Side-chain chemistry of a minibinder against a Planococcus DUF1033 family protein

The site on this target, a DUF1033 family protein from Planococcus, posed a mixed chemical problem. Glutamate-rich loops lay beside tryptophans and leucines, so a binder had to cover nonpolar surface while accommodating charged groups that are costly to remove from water. All structures and outcomes described here were predictions from a structural model and were not verified by experiment.

Target sequence: MHEIFYTKGFEEPWWMLEGWEKDIRDQKSFDEFQEALAYFEERKKGMDQKFSSSKSKGQGAVAFWNEGDLAFCEECEENLQIYHGLLWTHNKKPINSF

Starting design, a helical minibinder of 93 residues: GVLEELLRDLRKLKRALSSTSVQRALRAHGLSVEAMDDAFEAGIDSVKAYAEDGAPIDFDRLRALMRRVPDTDALARFKATAQRIFASVDRLN

A model of the two together, with the target as the first chain:
Amino acid sequence: MHEIFYTKGFEEPWWMLEGWEKDIRDQKSFDEFQEALAYFEERKKGMDQKFSSSKSKGQGAVAFWNEGDLAFCEECEENLQIYHGLLWTHNKKPINSF
Amino acid sequence: GVLEELLRDLRKLKRALSSTSVQRALRAHGLSVEAMDDAFEAGIDSVKAYAEDGAPIDFDRLRALMRRVPDTDALARFKATAQRIFASVDRLN
């Protein structure tokens, strides 16, 4: 099963550190690789137009942000950069190679 | 347990490394934020390998960089979190 997550949080989506699931704002599942690919590329293209900065990790993880778009992190007691992420997994593992 | 503590501290360290105050302090002492981020990533990859098949956790690159981090107020929490991570790694290995 292919899943594509849209995340919003204080770190890039590819870390998947403890509690990262709470950053998921939207997700969609696909049975077929080509359906997931089409959705991922369309979503990525739209986000490329909305954000000034981006960084990829492999072929299935992208972080997007606007420099200085900060939010207060209560746990950290300071303002941190907000990252918007797209993360594509297959059977719970990131798509990094084919 | 120790693994859960490690995982929470790893997230704290990543967030500290994303802090503009920590980044400024590191750069002021000639340290690369990108190099720290790369070393952290290598360590995280080894934690994932440990969780999957018991391979040893390896934070040696980050340990080497952390030796160069000065003892300043701006970096105190960053260093303390890294030290807890290293202690947890030693206990798990």
């Amino acid at each position: 099963m292919h899943e594509i997550f849209y995340t919003k949080g204080f770190e890039e989506p590819w870390w998947m550190l403890e509690g990262w699931e709470k950053d998921i704002r939207d997700q969609k599942s696909f049975d077929e690789f080509q359906e997931a690919l089409a959705y991922f590329e369309e979503r990525k293209k739209g986000m490329d137009q909305k954000f000034s900065s981006s960084k990829s990790k492999g072929q299935g993880a992208v972080a997007f942000w606007n420099e200085g778009d900060l939010a207060f992190c209560e746990e950290c007691e300071e303002n941190l950069q907000i990252y918007h992420g797209l993360l594509w997994t297959h059977n719970k593992k990131p798509i990094n190679s084919f | 347990g120790v693994l859960e503590e490690l995982l929470r501290d790893l997230r704290k360290l990543k967030r500290a490394l994303s802090s503009t105050s920590v980044q400024r302090a590191l750069r002021a002492h000639g340290l690369s934020v990108e190099a720290m981020d790369d070393a952290f990533e290598a360590g995280i990859d080894s934690v994932k390998a440990y969780a999957e098949d018991g391979a040893p956790i390896d934070f040696d690159r980050l340990r080497a960089l952390m030796r160069r981090v000065p003892d300043t107020d701006a970096l105190a929490r960053f260093k303390a979190t890294a030290q807890r991570i290293f202690a947890s790694v030693d206990r798990l290995n």

Each round applied mutations to the baseline, meaning the best design up to that point, and was judged against it.

In round 1, with p.Lys14His, p.Ser19Arg and p.Glu41Tyr, the binder was predicted to rank far below the baseline. Binder Lys14, in helix 1, had formed a salt bridge with target Glu12 and rested against Glu11, Trp15 and Leu17. Ser19, in a binder loop, had hydrogen-bonded to target Glu78, and Glu41, in helix 3, had paired with target Lys57. The variant could not be placed reliably on the target. Loss of these polar links was a plausible cause, although no single mutation could be blamed.

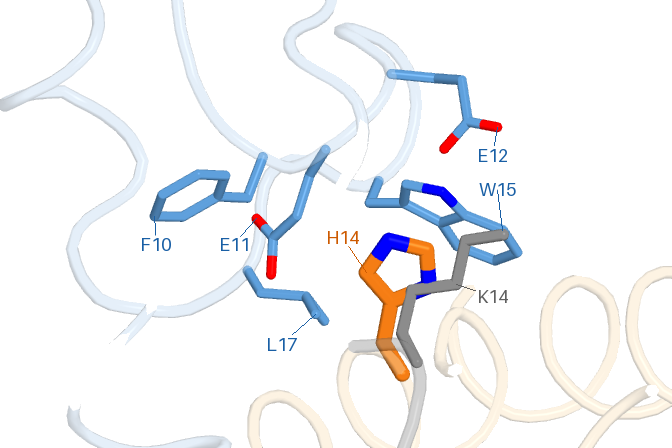
The p.Lys14His site, with the old side chain in gray, the new one in orange, and target Phe10, Glu11, Glu12, Trp15 and Leu17 in blue. Each close-up shows one of several predicted models, with close polar atoms joined by dashes; the description keeps to bonds found in a majority of the models.

When p.Glu41Tyr was made alone in round 2, recognition of the target was predicted to improve. The glutamate had touched target Trp15 and formed a salt bridge with Lys57, whereas the tyrosine lay against both and also reached Trp14. A broad ring probably suited the two indoles and the lysine's hydrocarbon stem better than a carboxylate did. Among other shifts, binder Asp37 met target Trp15 and binder Glu52 paired with target Lys93, while binder Arg11 lost some packing. The mutation was carried forward.

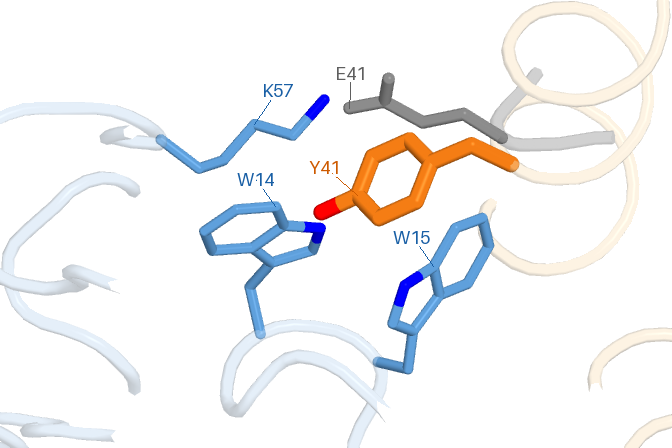
The p.Glu41Tyr site with target Trp14, Trp15 and Lys57.

For binding to the target, the round 3 combination of p.Arg11Asn, p.Tyr41Met and p.Ile44Met was computed to be severely detrimental. Binder Arg11, in helix 1, had hydrogen-bonded to the backbone of target Glu18. In helix 3, Tyr41 had covered the target's tryptophan pair, and Ile44 had contacted target Trp15 and Leu17. No dependable complex emerged. Two flexible methionines may have fitted this patch poorly, but their effect could not be separated from that of shortening residue 11.

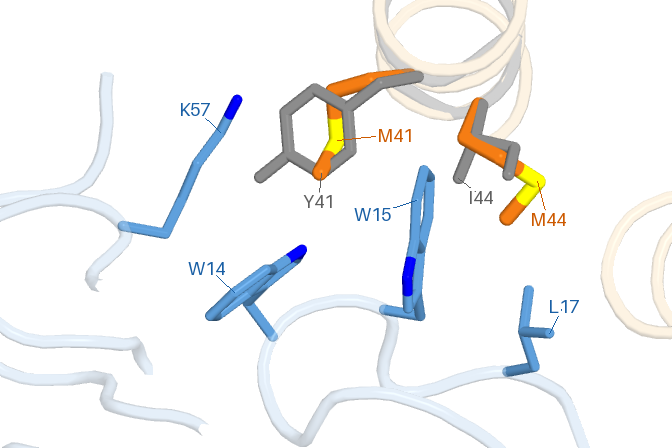
The p.Tyr41Met and p.Ile44Met sites with target Trp14, Trp15, Leu17 and Lys57.

In round 4, p.Tyr41Trp did not appreciably alter predicted binding. The indole met the same target residues as the phenol had, namely Trp14, Trp15 and Lys57. Either aromatic ring apparently served, with no reward for extra size, and Tyr41 was retained.

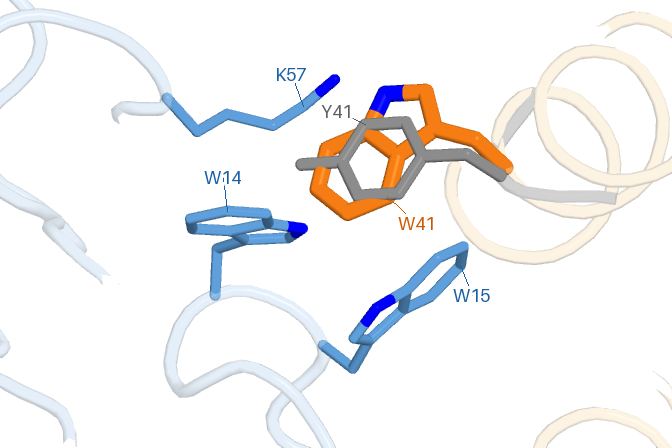
The p.Tyr41Trp site with target Trp14, Trp15 and Lys57.

What p.Arg15Tyr, p.Ser18Tyr and p.Asp37Trp produced in round 5 was much weaker predicted binding. Binder Arg15, in helix 1, had formed salt bridges with target Glu11 and Glu75 while lying against Phe10, Cys76 and Leu80. Nearby Ser18 had grazed target Leu80, and Asp37, in helix 3, had touched target Trp15. The variant's position on the target was uncertain. Lost charge pairing and crowding by the new rings were both possible explanations.

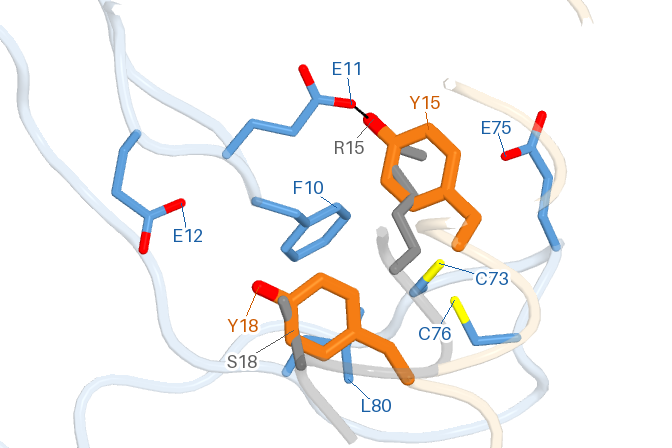
The p.Arg15Tyr and p.Ser18Tyr sites with target Phe10, Glu11, Glu12, Cys73, Glu75, Cys76 and Leu80.

With p.Leu7Ala, p.Phe40Trp and p.Arg77Ser, the round 6 binder was predicted to rank far below the baseline. Binder Leu7, in helix 1, had leaned on target Glu18, and Phe40, in helix 3, on target Trp15, while Arg77, in helix 5, had no consistent partner. Modelling gave no trustworthy bound arrangement. Alanine may have removed useful packing, or tryptophan may have been too large for position 40, but neither was tested alone.

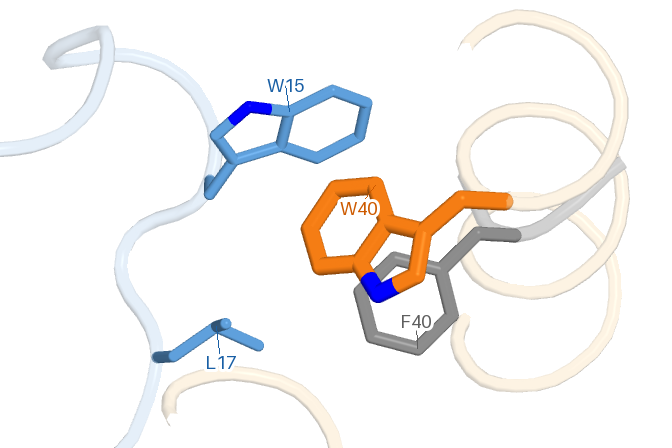
The p.Phe40Trp site with target Trp15 and Leu17.

When p.Ser18Val was made in round 7, recognition of the target was predicted to deteriorate. Valine settled against target Leu80, which serine had only brushed, but binder Arg15 lost its packing against target Glu11. The branched side chain may have disturbed that arginine, one turn away, or suited the helix poorly. The serine was kept.

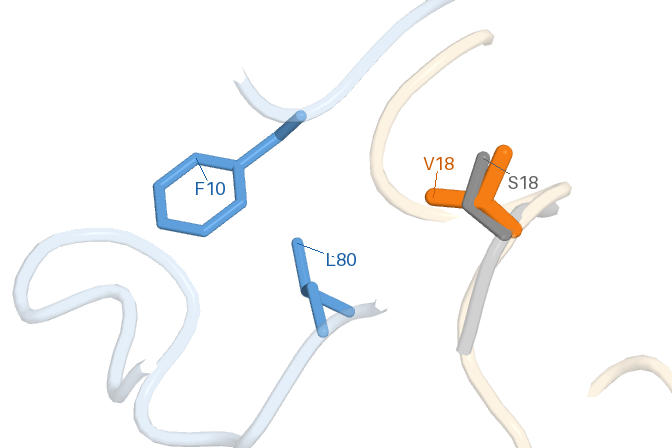
The p.Ser18Val site with target Phe10 and Leu80.

For predicted binding, p.Arg15His in round 8 was essentially neutral. Histidine gave up the salt bridges to target Glu11 and Glu75 and the contact with Phe10, yet it hydrogen-bonded to Glu11 and stayed against Cys76 and Leu80. A side chain offering both a hydrogen bond and a packing surface therefore seemed sufficient. The baseline kept Arg15.

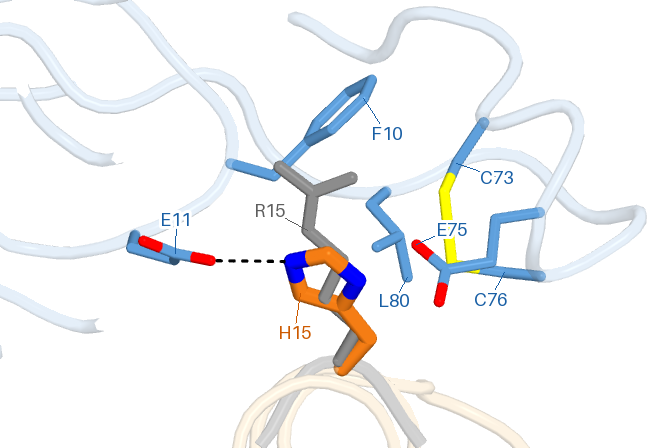
The p.Arg15His site with target Phe10, Glu11, Cys73, Glu75, Cys76 and Leu80.

In round 9, p.Arg77Tyr left modelled binding about the same and was not adopted. Neither side chain held a persistent contact with the target from this helix 5 position, which probably explained why trading a charge for a ring mattered so little.

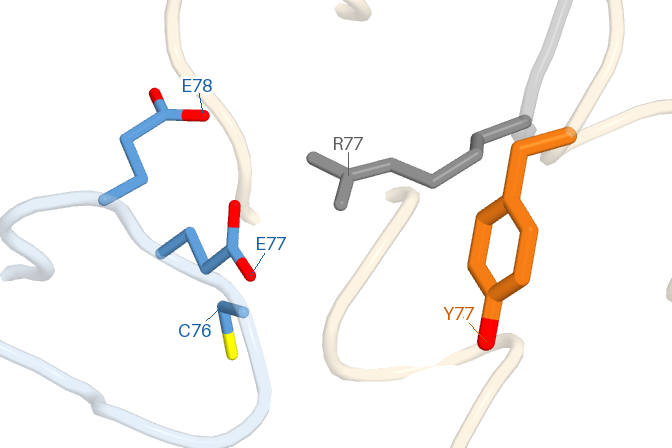
The p.Arg77Tyr site with target Cys76, Glu77 and Glu78.

What p.Ser19Phe produced in round 10 was essentially unaltered predicted binding. The binder loop exchanged its hydrogen bond to target Glu78 for packing against Cys76, Glu78 and Leu80. The newly covered surface may have roughly repaid the lost polar bond, and Ser19 stayed.

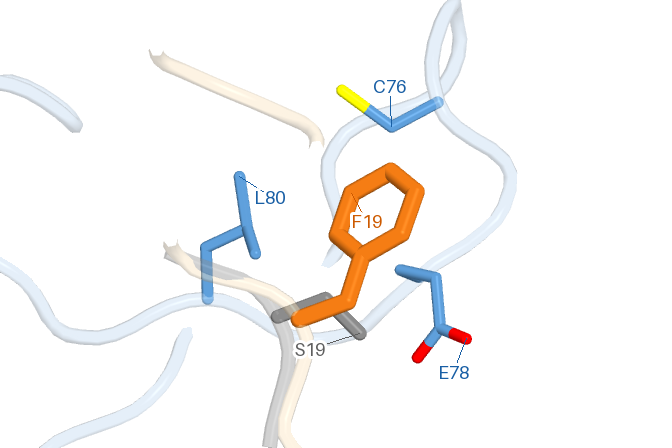
The p.Ser19Phe site with target Cys76, Glu78 and Leu80.

With p.Lys14Trp, p.Arg15His and p.Thr20Asn in round 11, the binder was expected to rank far below the baseline, and no convincing complex was obtained. Binder Lys14 had paired with target Glu12 while lying along Trp15 and Leu17, whereas Thr20, in helix 2, had only skimmed target Glu78. Because His15 had been tolerated alone, suspicion fell mainly on losing the lysine, whose charged tip and nonpolar stem matched its surroundings. That reading agreed with round 1, although neither round isolated position 14.

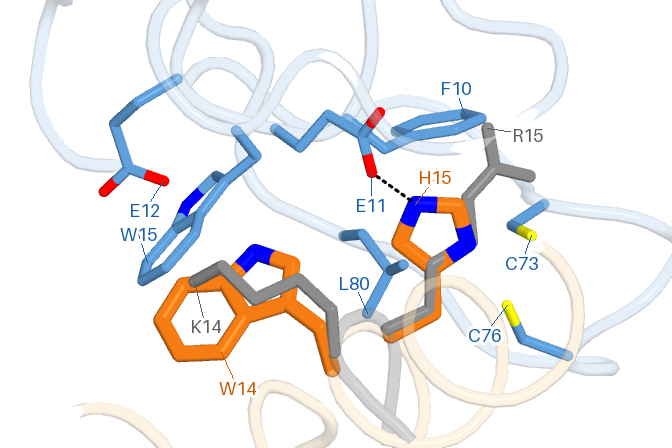
The p.Arg15His and p.Lys14Trp sites with target Phe10, Glu11, Glu12, Trp15, Cys73, Cys76 and Leu80.

When p.Ser18Arg was made in round 12, modelled recognition of the target deteriorated. Arginine replaced the marginal contact with target Leu80 by a salt bridge to Glu12, already the partner of binder Lys14. That pairing perhaps failed to repay the cost of confining a long side chain. Together with the valine result, this suggested a preference for a small polar residue, and Ser18 remained.

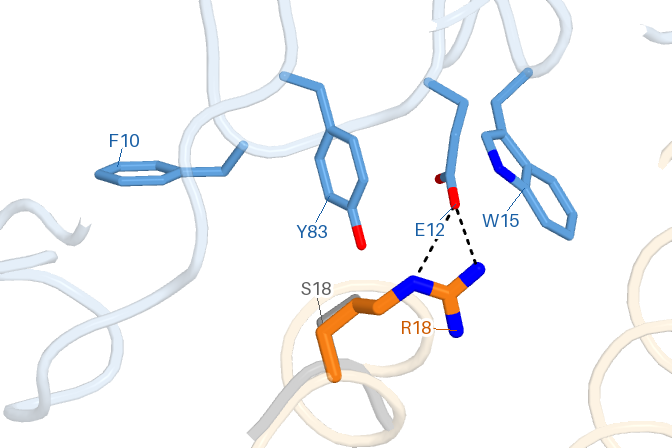
The p.Ser18Arg site with target Phe10, Glu12, Trp15 and Tyr83.

For binding to the target, p.Thr20Arg in round 13 was predicted to be beneficial. Both side chains made only glancing contact with target Glu78, so the contacts did not explain the gain. Longer-range attraction to the acidic surface was one possibility. Arg20 joined Tyr41 in the baseline.

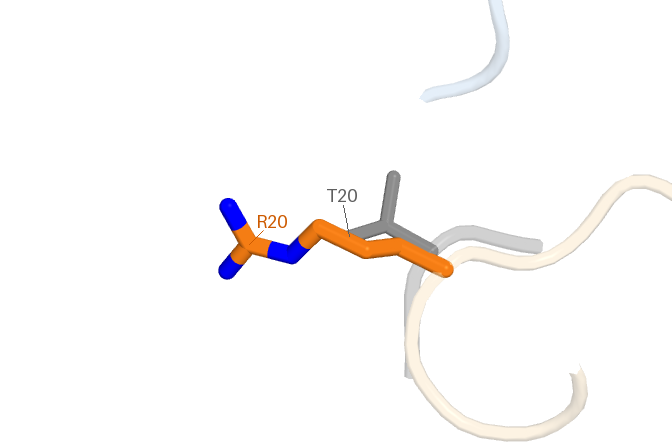
The p.Thr20Arg site, with no target residue near enough to be drawn.

In round 14, p.Arg11Lys did not noticeably change computed binding. In this baseline, binder Arg11 formed a salt bridge with target Glu75, and lysine instead hydrogen-bonded to the backbone of Glu18. A long, flexible cation seemed able to use either partner, and the arginine was retained.

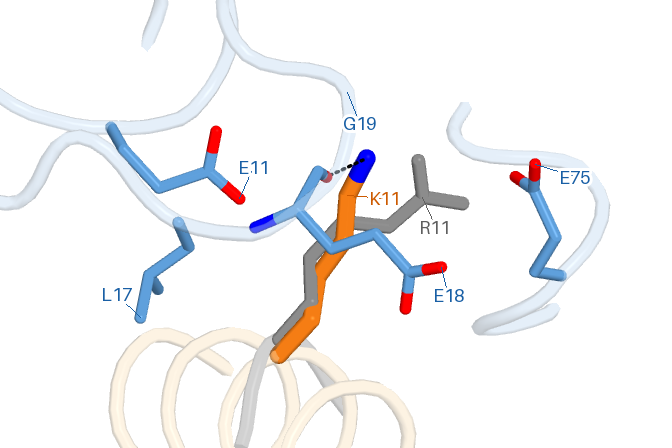
The p.Arg11Lys site with target Glu11, Leu17, Glu18, Gly19 and Glu75.

What p.Arg20Trp produced in round 15 was weaker predicted binding. Tryptophan reached target Leu70 and made a backbone hydrogen bond to Glu78, where arginine had scarcely made contact. The added contacts did not account for the decline, but removal of a positive charge near an acidic target might have. Arg20 was kept.

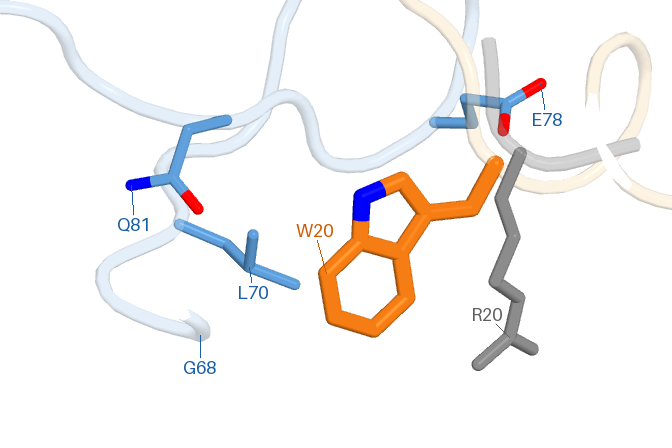
The p.Arg20Trp site with target Gly68, Leu70, Glu78 and Gln81.

With p.Tyr41Met alone in round 16, the binder was predicted to rank below the baseline. Methionine still touched target Trp15 but lost Trp14 and Lys57, and binder Asp37 now sat close to the like charge of target Glu12. Since tyrosine and tryptophan had both spanned the patch, a broad aromatic face appeared to matter beyond hydrophobicity alone. The tyrosine stayed.

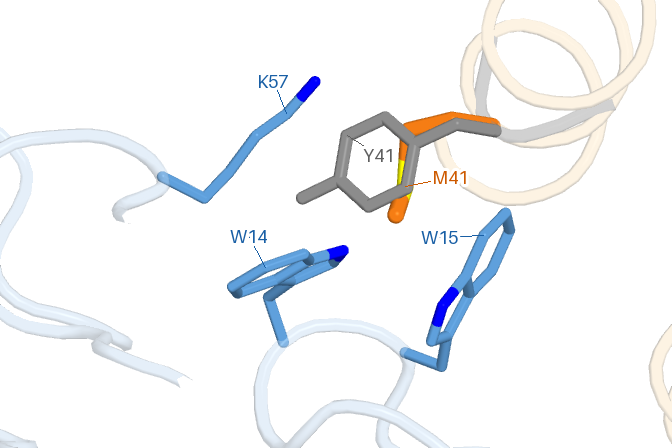
The p.Tyr41Met site with target Trp14, Trp15 and Lys57.

When p.Ala16Leu, p.Ser21Thr and p.Phe40Leu were made in round 17, recognition of the target was predicted to improve. In helix 1, binder Leu16 reached target Cys76, where alanine had held no lasting contact. In helix 2, Thr21 kept the serine's hydrogen bond to target Glu78 and added one through its backbone. Leu40 preserved the contact with target Trp15. Elsewhere, binder Lys12 met target Glu75 and binder Arg77 bonded to the backbone of target Cys76, while binder Arg15 and Ser19 released Cys76 and Glu78, respectively. A better fit around this target segment may have helped, but no mutation could be credited individually. All three were adopted.

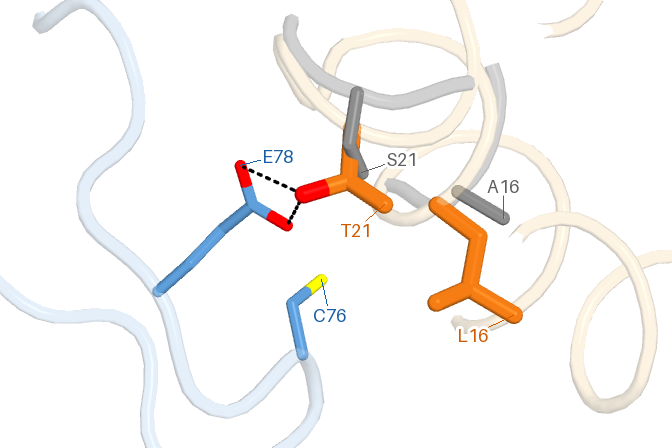
The p.Ser21Thr and p.Ala16Leu sites with target Cys76 and Glu78.

The best design overall carried p.Ala16Leu, p.Thr20Arg, p.Ser21Thr, p.Phe40Leu and p.Glu41Tyr. It was predicted to rank far above the starting design, and its interface was modelled with confidence.

Final sequence: GVLEELLRDLRKLKRLLSSRTVQRALRAHGLSVEAMDDALYAGIDSVKAYAEDGAPIDFDRLRALMRRVPDTDALARFKATAQRIFASVDRLN

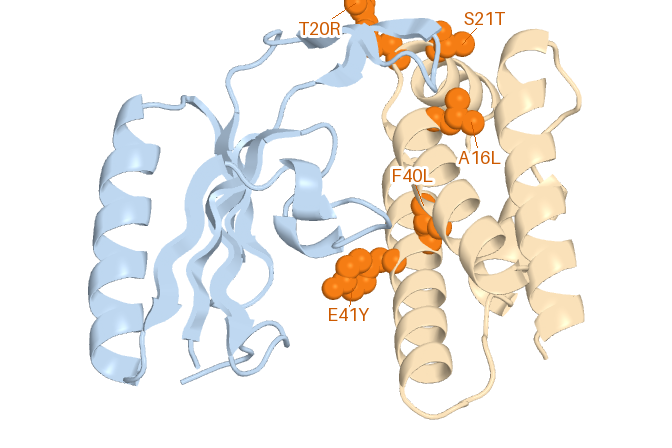
The whole final complex, with the target in pale blue, the binder in pale orange and the side chains that differ from the start as orange spheres.

Taken together, the predictions favored an interface carried by binder helices 1 and 3. On helix 3, they favored tyrosine or tryptophan at position 41, spanning target Trp14, Trp15 and Lys57, with nonpolar residues at 40 and 44 beside Trp15. On helix 1, they supported arginine or lysine at 11, arginine or histidine at 15 facing target Glu11, and, less directly, lysine at 14 facing target Glu12. At the edge, they favored serine at 18 and arginine at 20, while leucine at 16, threonine at 21 and leucine at 40 were supported only as a set. Positions 19 and 77 tolerated a ring without gain. The predictions disfavored glutamate or methionine at 41, valine or arginine at 18, tryptophan in place of Arg20, and combinations that replaced a charged contact on helix 1 while adding bulk nearby.